The target is 3-hydroxyacyl-CoA dehydrogenase from Curtobacterium.

Target sequence: MAEQARRIDDEEPTAEVARLSVVPPPTDVEDTARALGLCVAEILTGAREVDSIARWVTDDVHRHLQQRAAVAARARQLGGRSRARALLRVGSVVVCRPADGVAEATVVVHTRSHARAVAMRLEERQGRWRATAVGVL

Starting minibinder sequence: MEELLKAFKRVLKEEAKVASKRRRRVYRKMLEFVESLREEDPEGAAALIRGFYRFIELHREERRRRQ

A model of the two together, with the target as the first chain:
């Protein structure tokens, strides 16, 4: 949970105050998108439950991710593979702001041999960013 | 990859004709980022293009609802 502060290259002497003032709560939509993109990728591998991000997504997105996770789980069963301890790494994060309170983010997540995109539309409500649309591609 | 990028450029060009100034800037950033990745991470670039198509589709749907 506090890994975000630790992982933002914690050798940050002069910038630590600025980074600490951003971390809780995250006002940076890019950090939110990066975290959600990784979580979504983990959900599809079976390493994370959809409910763990329920506060960060709309009901429609939650339902969509449940359906995608079920499909992915069935495919793993048919392949005879146990849940892989895939090394998931966030590569690129691209965030665009097409309108006030709206962000469009694409997070590229790498496995050992593939790259996938998690595309999300985020909307700000009451000081929080929530994903109102998600596509895993 | 070249076919995928060529098709993407055509789609962005068509969308730009009806896009706001702010939206056209978004499309330019999308293309720049894809081009910056294509040599070092061609699979990542391809994935990114597919992700960007999702936003283009969403905006097309919003335009159809304008009336």
């Amino acid at each position: 949970m506090a890994e975000q502060a630790r992982r933002i290259d914690d050798e940050e002497p002069t910038a630590e105050v600025a980074r600490l003032s951003v971390v809780p709560p995250p006002t940076d939509v890019e950090d939110t998108a990066r975290a959600l993109g990784l979580c979504v990728a983990e959900i599809l591998t079976g390493a994370r439950e959809v409910d763990s991000i329920a506060r960060w997504v709309t009901d429609d997105v939650h339902r969509h991710l449940q359906q995608r996770a079920a499909v992915a789980a069935r495919a793993r069963q048919l392949g005879g593979r146990s849940r892989a301890r895939a090394l998931l790494r966030v590569g690129s994060v691209v965030v665009c702001r097409p309108a006030d309170g709206v962000a469009e983010a694409t997070v590229v997540v790498h496995t050992r041999s593939h790259a996938r995109a998690v595309a999300m539309r985020l909307e700000e409500r009451q000081g929080r960013w929530r994903a109102t649309a998600v596509g895993v591609l | 990859m070249e076919e995928l990028l060529k098709a993407f450029k055509r789609v962005l060009k068509e969308e730009a004709k009806v896009a706001s100034k702010r939206r056209r800037r978004v499309y330019r950033k999308m293309l720049e980022f894809v081009e910056s990745l294509r040599e070092e991470d061609p699979e990542g670039a391809a994935a990114l293009i597919r992700g960007f198509y999702r936003f283009i589709e969403l905006h097309r749907e919003e335009r159809r609802r304008r009336q």

All structures and binding outcomes here are computed predictions, with no experiment behind them.

The first candidate is F55→Y, and its predicted interface is far worse than that of the parent sequence, the best design so far. In the binder's third helix, F55 rests against target residues E104, A105, A119 and M120. Tyrosine adds only a hydroxyl, yet the variant has no reliable placement on the target. Burying a polar group can be costly, and this parent may be unable to absorb that cost. Phenylalanine stays.

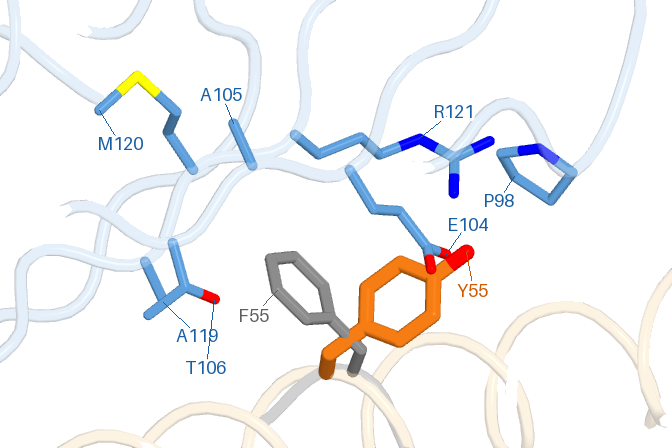
F55→Y laid onto the parent's pose near target E104, A105, A119 and M120, with the old side chain gray, the new one orange and target residues blue. Only one of the repeated predictions is pictured each time, with dashes for its possible hydrogen bonds; some don't hold up in repeat predictions, and the text doesn't count them.

Candidate G44→M is predicted to lower affinity sharply. Binder G44, in the third helix, only grazes target V108 and A115, and with methionine there no convincing complex emerges. A lightly touching glycine can look like spare room, but it may instead mark an approach too close for a long side chain.

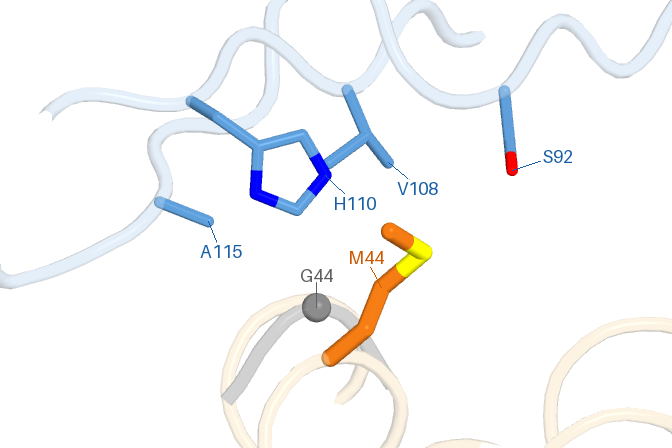
G44→M beside target S92, V108, H110 and A115.

The G51→M candidate is one to drop, with far weaker binding expected. Two turns along the same helix, G51 skims target T106, A117, A119 and L137, while the variant's position is uncertain. Glycine probably lets the helix lie close to the target's strands, where methionine would push the surfaces apart.

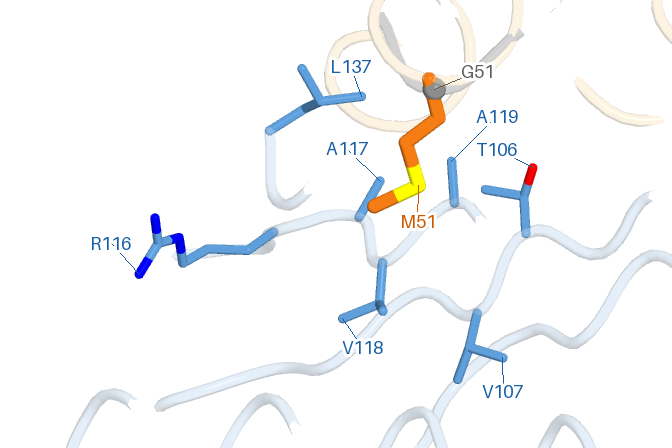
G51→M overlaid on the parent's pose, with target T106, A117, A119 and L137.

If the binder takes A47→Y, its complex is predicted to form much less readily. A47 lies between those glycines on the same helical face, with its methyl group against target A115 and R116. The tyrosine version finds no dependable fit, plausibly because its ring needs far more space.

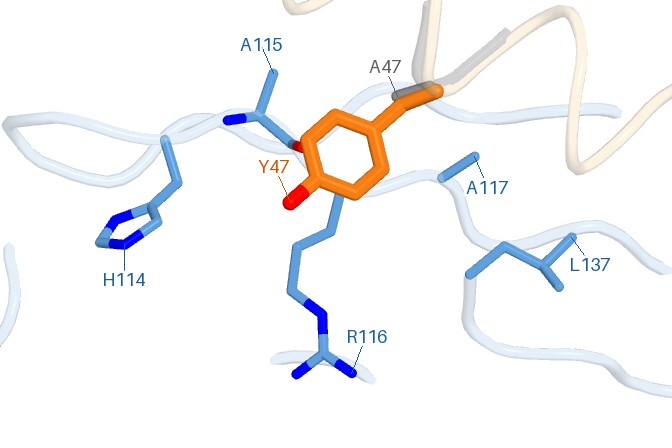
A47→Y superimposed on the parent's pose near target H114, A115, R116, A117 and L137.

With A47→N, the modelled interface is far poorer than the parent's. Alanine's contacts with target A115 and R116 again give way to an uncertain arrangement. Asparagine is much smaller than tyrosine, but both are bulkier and more polar than alanine, which suggests that this spot suits a small, nonpolar side chain.

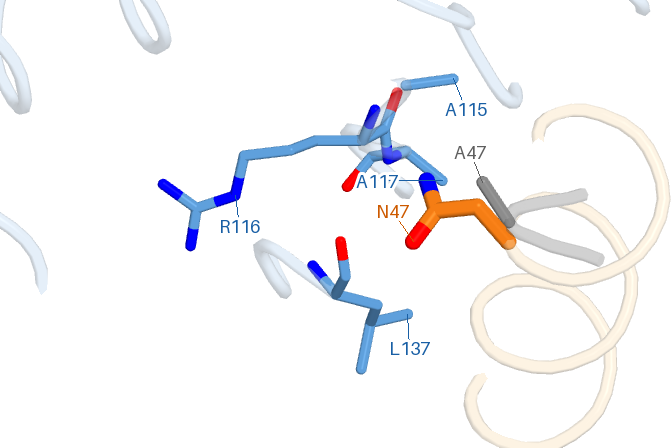
A47→N placed on the parent's pose beside target A115, R116, A117 and L137.

Candidate L37→H comes out as affinity-lowering in the prediction. L37, in the binder's second helix, only brushes target S92, yet the histidine variant cannot be placed with confidence. So faint a contact does not explain the loss, though leucine may help hold the binder's own helices together.

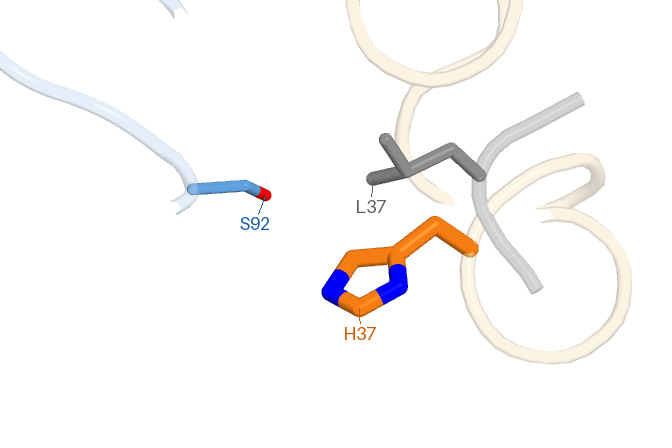
L37→H next to target S92.

The R22→H candidate is set aside, as it is expected to bind worse. From the second helix, R22 leans on A99 and forms a salt bridge with D100, both in a target loop. The variant has no clear binding position. Histidine is shorter and mostly uncharged at neutral pH, so it is probably a poor partner for the aspartate.

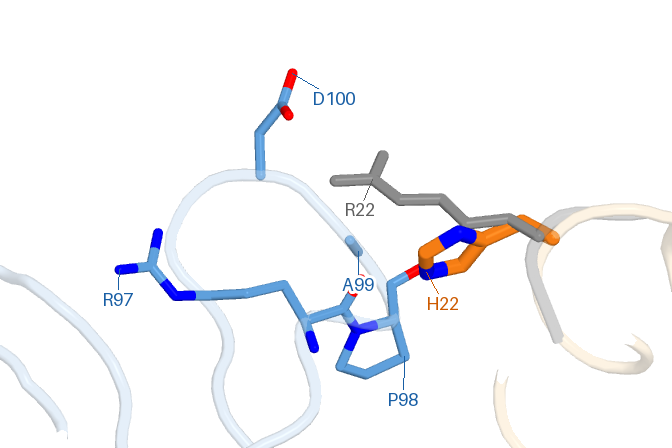
R22→H laid onto the parent's pose by target R97, P98, A99 and D100.

With R50→F, the binder is expected to join its target far less readily. R50, in the third helix, makes only glancing contact with target A115 and L137, and phenylalanine leaves the complex poorly defined. Those contacts say little about why, although a rigid, greasy ring may be ill suited to a place held by a flexible, charged chain.

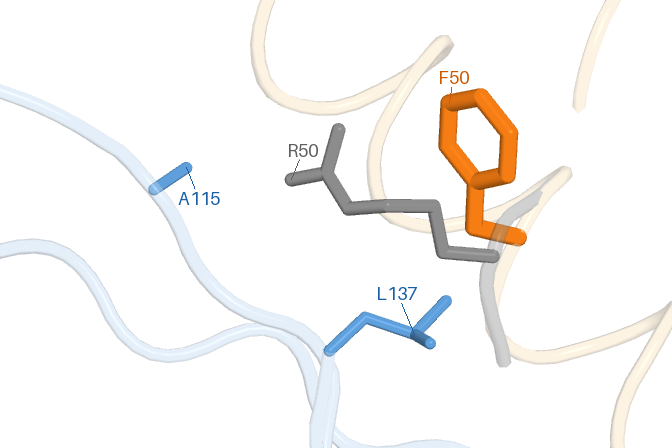
R50→F alongside target A115 and L137.

The computed interface for L48→F falls far below that of the parent sequence. Binder L48, also in the third helix, nestles against V94, T106 and V108 on the target's strands. Phenylalanine is hydrophobic too, but yields no trustworthy fit, so size and shape seem to matter on this patch. The starting design remains the parent.

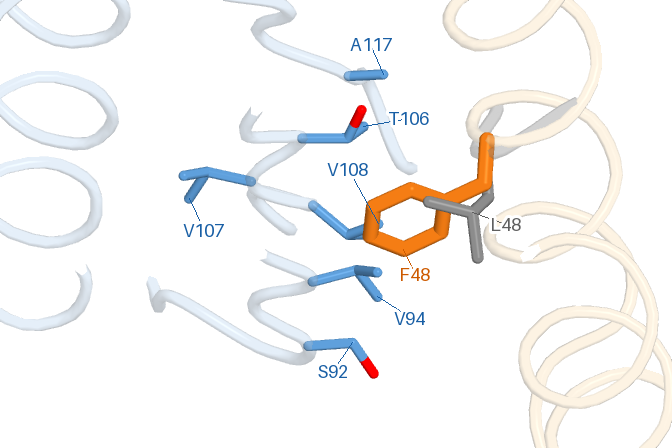
L48→F overlaid on the parent's pose, facing target V94, T106 and V108.

Candidate R54→Y is predicted to enhance affinity greatly. In the third helix, R54 packs only against target A119. Tyrosine keeps that contact, spreads onto target V134, G135 and L137, and hydrogen bonds to the backbone of V134, while the binder shifts its position. The ring likely suits this largely nonpolar surface, with the hydroxyl fastening it to an available backbone group. This candidate becomes the parent sequence.

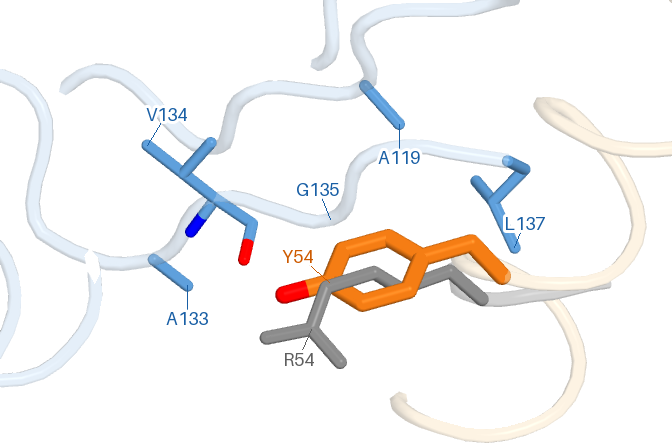
R54→Y among target A119, A133, V134, G135 and L137.

The F33→V candidate is a keeper, with better predicted binding. Both the old and new side chains reach from the second helix to target V94, so no new partner at this position accounts for the gain. Compact valine may preserve the hydrophobic contact while letting the helix settle more comfortably. The parent sequence now carries F33→V + R54→Y.

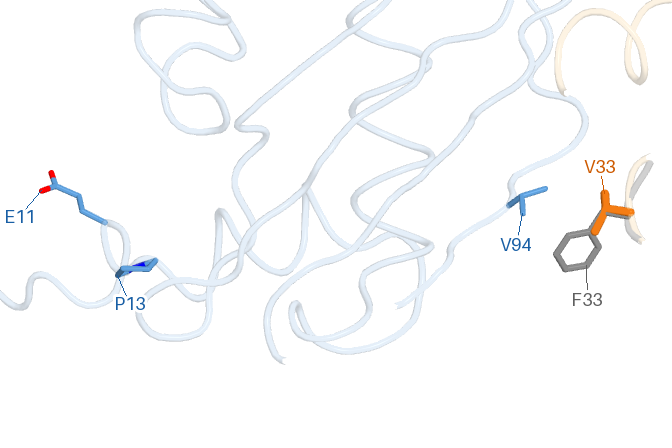
F33→V with target E11, P13 and V94.

If the binder undergoes D41→S, the complex is expected to form about as readily as before. D41, in the loop between the second and third helices, hydrogen bonds to target H110, which serine hardly reaches. Elsewhere, binder R22 loses a hydrogen bond to the backbone of target P98, and binder H59 stops packing against target E104. These interactions appear dispensable here, but with nothing gained, the parent keeps D41.

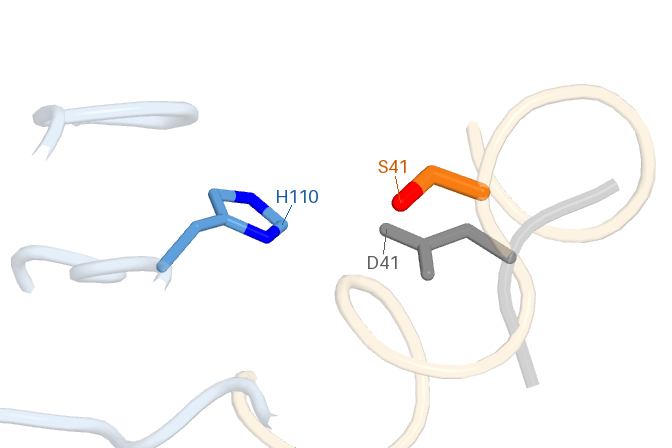
D41→S near target H110.

For F55→Y, now made on the updated parent sequence, the predicted interface is about equal to the parent's. Tyrosine retains the contacts with target E104, A105, A119 and M120 and adds hydrogen bonds to the backbones of A105 and M120. Meanwhile, binder R22 loses its bond to the backbone of target P98, and binder R50 comes away from target L137.

Those losses, or the cost of taking a hydroxyl out of water, may cancel the new bonds, and F55 is retained. The same substitution is very damaging in the starting design, so a better anchored binder may tolerate changes that a marginal one cannot.

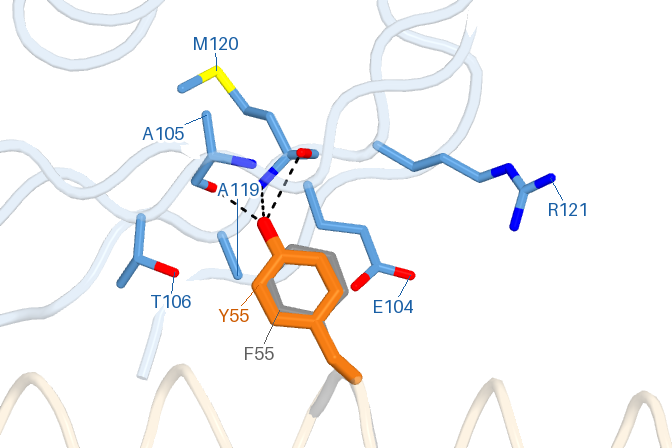
F55→Y surrounded by target E104, A105, T106, A119, M120 and R121.

Candidate V33→L is modelled as affinity-lowering. Valine sits against target V94, whereas leucine, despite being longer, scarcely meets it. Binder K29, a turn away on the second helix, also loses its hydrogen bond to the backbone of target V95. Valine's short, branched shape seems to seat this helix better than either leucine or phenylalanine, and it stays.

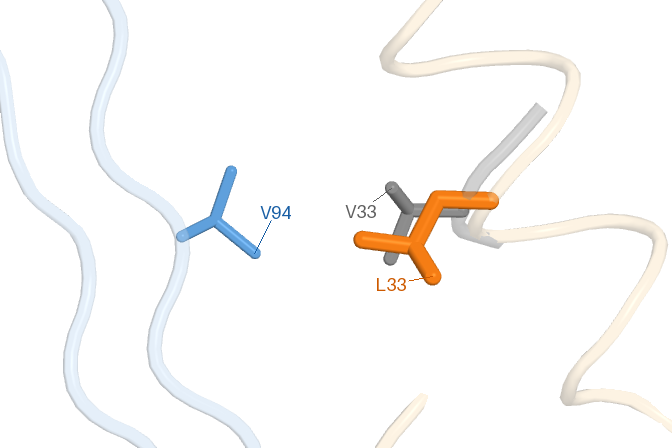
V33→L opposite target V94.

The R23→Y candidate earns its place, as it is predicted to bind better. In the current parent, R23 on the second helix only skims target P98 and E104, without the salt bridge to E104 that it makes in the starting design. Tyrosine lies against P98. Aromatic rings often pair well with proline, so the gain may come from trading an underused charge for nonpolar contact. Although binder R22 loses its bond to the P98 backbone, R23→Y joins the parent sequence.

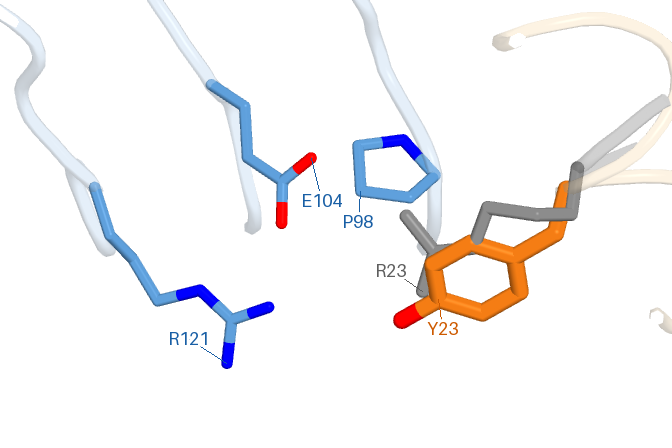
R23→Y beside target P98, E104 and R121.

After Y23→L, the complex is predicted to form about as readily as the parent's. Leucine makes only slight contact with target P98, so tyrosine's closer packing is apparently not essential. That tempers the ring explanation: replacing arginine with an uncharged, fairly hydrophobic residue may be what matters. The parent keeps Y23.

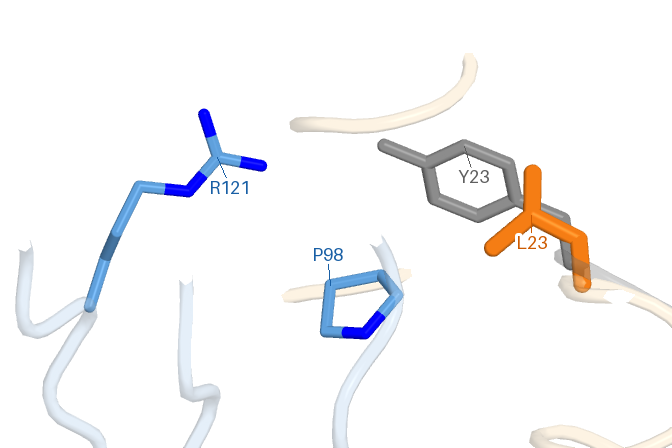
Y23→L with target P98 and R121.

The modelled interface for E43→Y is roughly level with that of the parent sequence. Near the start of the third helix, E43 brushes target S113, H114 and A115, while tyrosine only grazes A115. Neither engages the target firmly, which fits a peripheral position where a ring finds little to hold. The substitution is not carried forward.

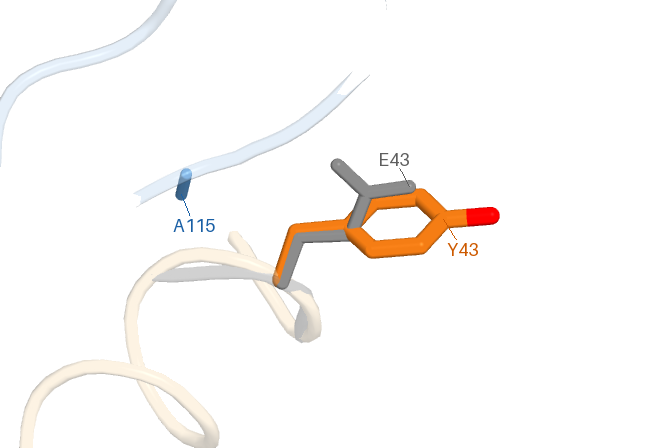
E43→Y near target A115, with the parent binder laid onto the new pose.

The best design overall is R23→Y + F33→V + R54→Y, whose predicted interface is confident and far better than that of the starting design.

Final sequence: MEELLKAFKRVLKEEAKVASKRYRRVYRKMLEVVESLREEDPEGAAALIRGFYYFIELHREERRRRQ

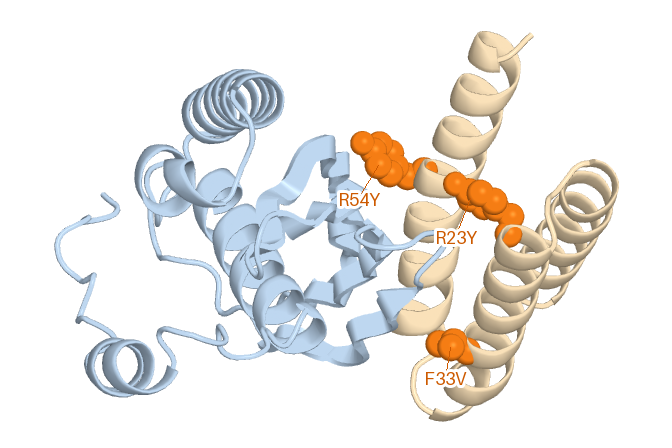
The whole final complex, with the target pale blue, the binder pale orange and the substituted side chains Y23, V33 and Y54 as orange spheres.

The predictions favor a binder that lays two helices across the target's largely nonpolar strands. On the third helix, they favor tyrosine at 54, covering target A119, V134, G135 and L137 and bonding to the backbone of V134. Leucine at 48 fits target V94, T106 and V108, with binder F52 also meeting V94. An aromatic ring at 55 covers the area around target A105 and M120, and phenylalanine is the safer choice there.

On the second helix, they favor compact valine at 33 against target V94, an uncharged residue such as tyrosine or leucine at 23 near target P98, and arginine at 22 to pair with target D100. Polar contacts complete the modelled interface: binder K29 and R50 bond to the backbones of target V95 and A115, and binder H59 and E62 pair with target E104 and R121, respectively.

The main thing to avoid is bulk where the third helix runs close to the target, at binder G44, A47 and G51. Phenylalanine at 48 or 50 and histidine at 22 or 37 are also disfavored, though all of these warnings come from the starting design, and position 55 shows that tolerance can change with the parent. The substitutions tried at 41 and 43 make little predicted difference.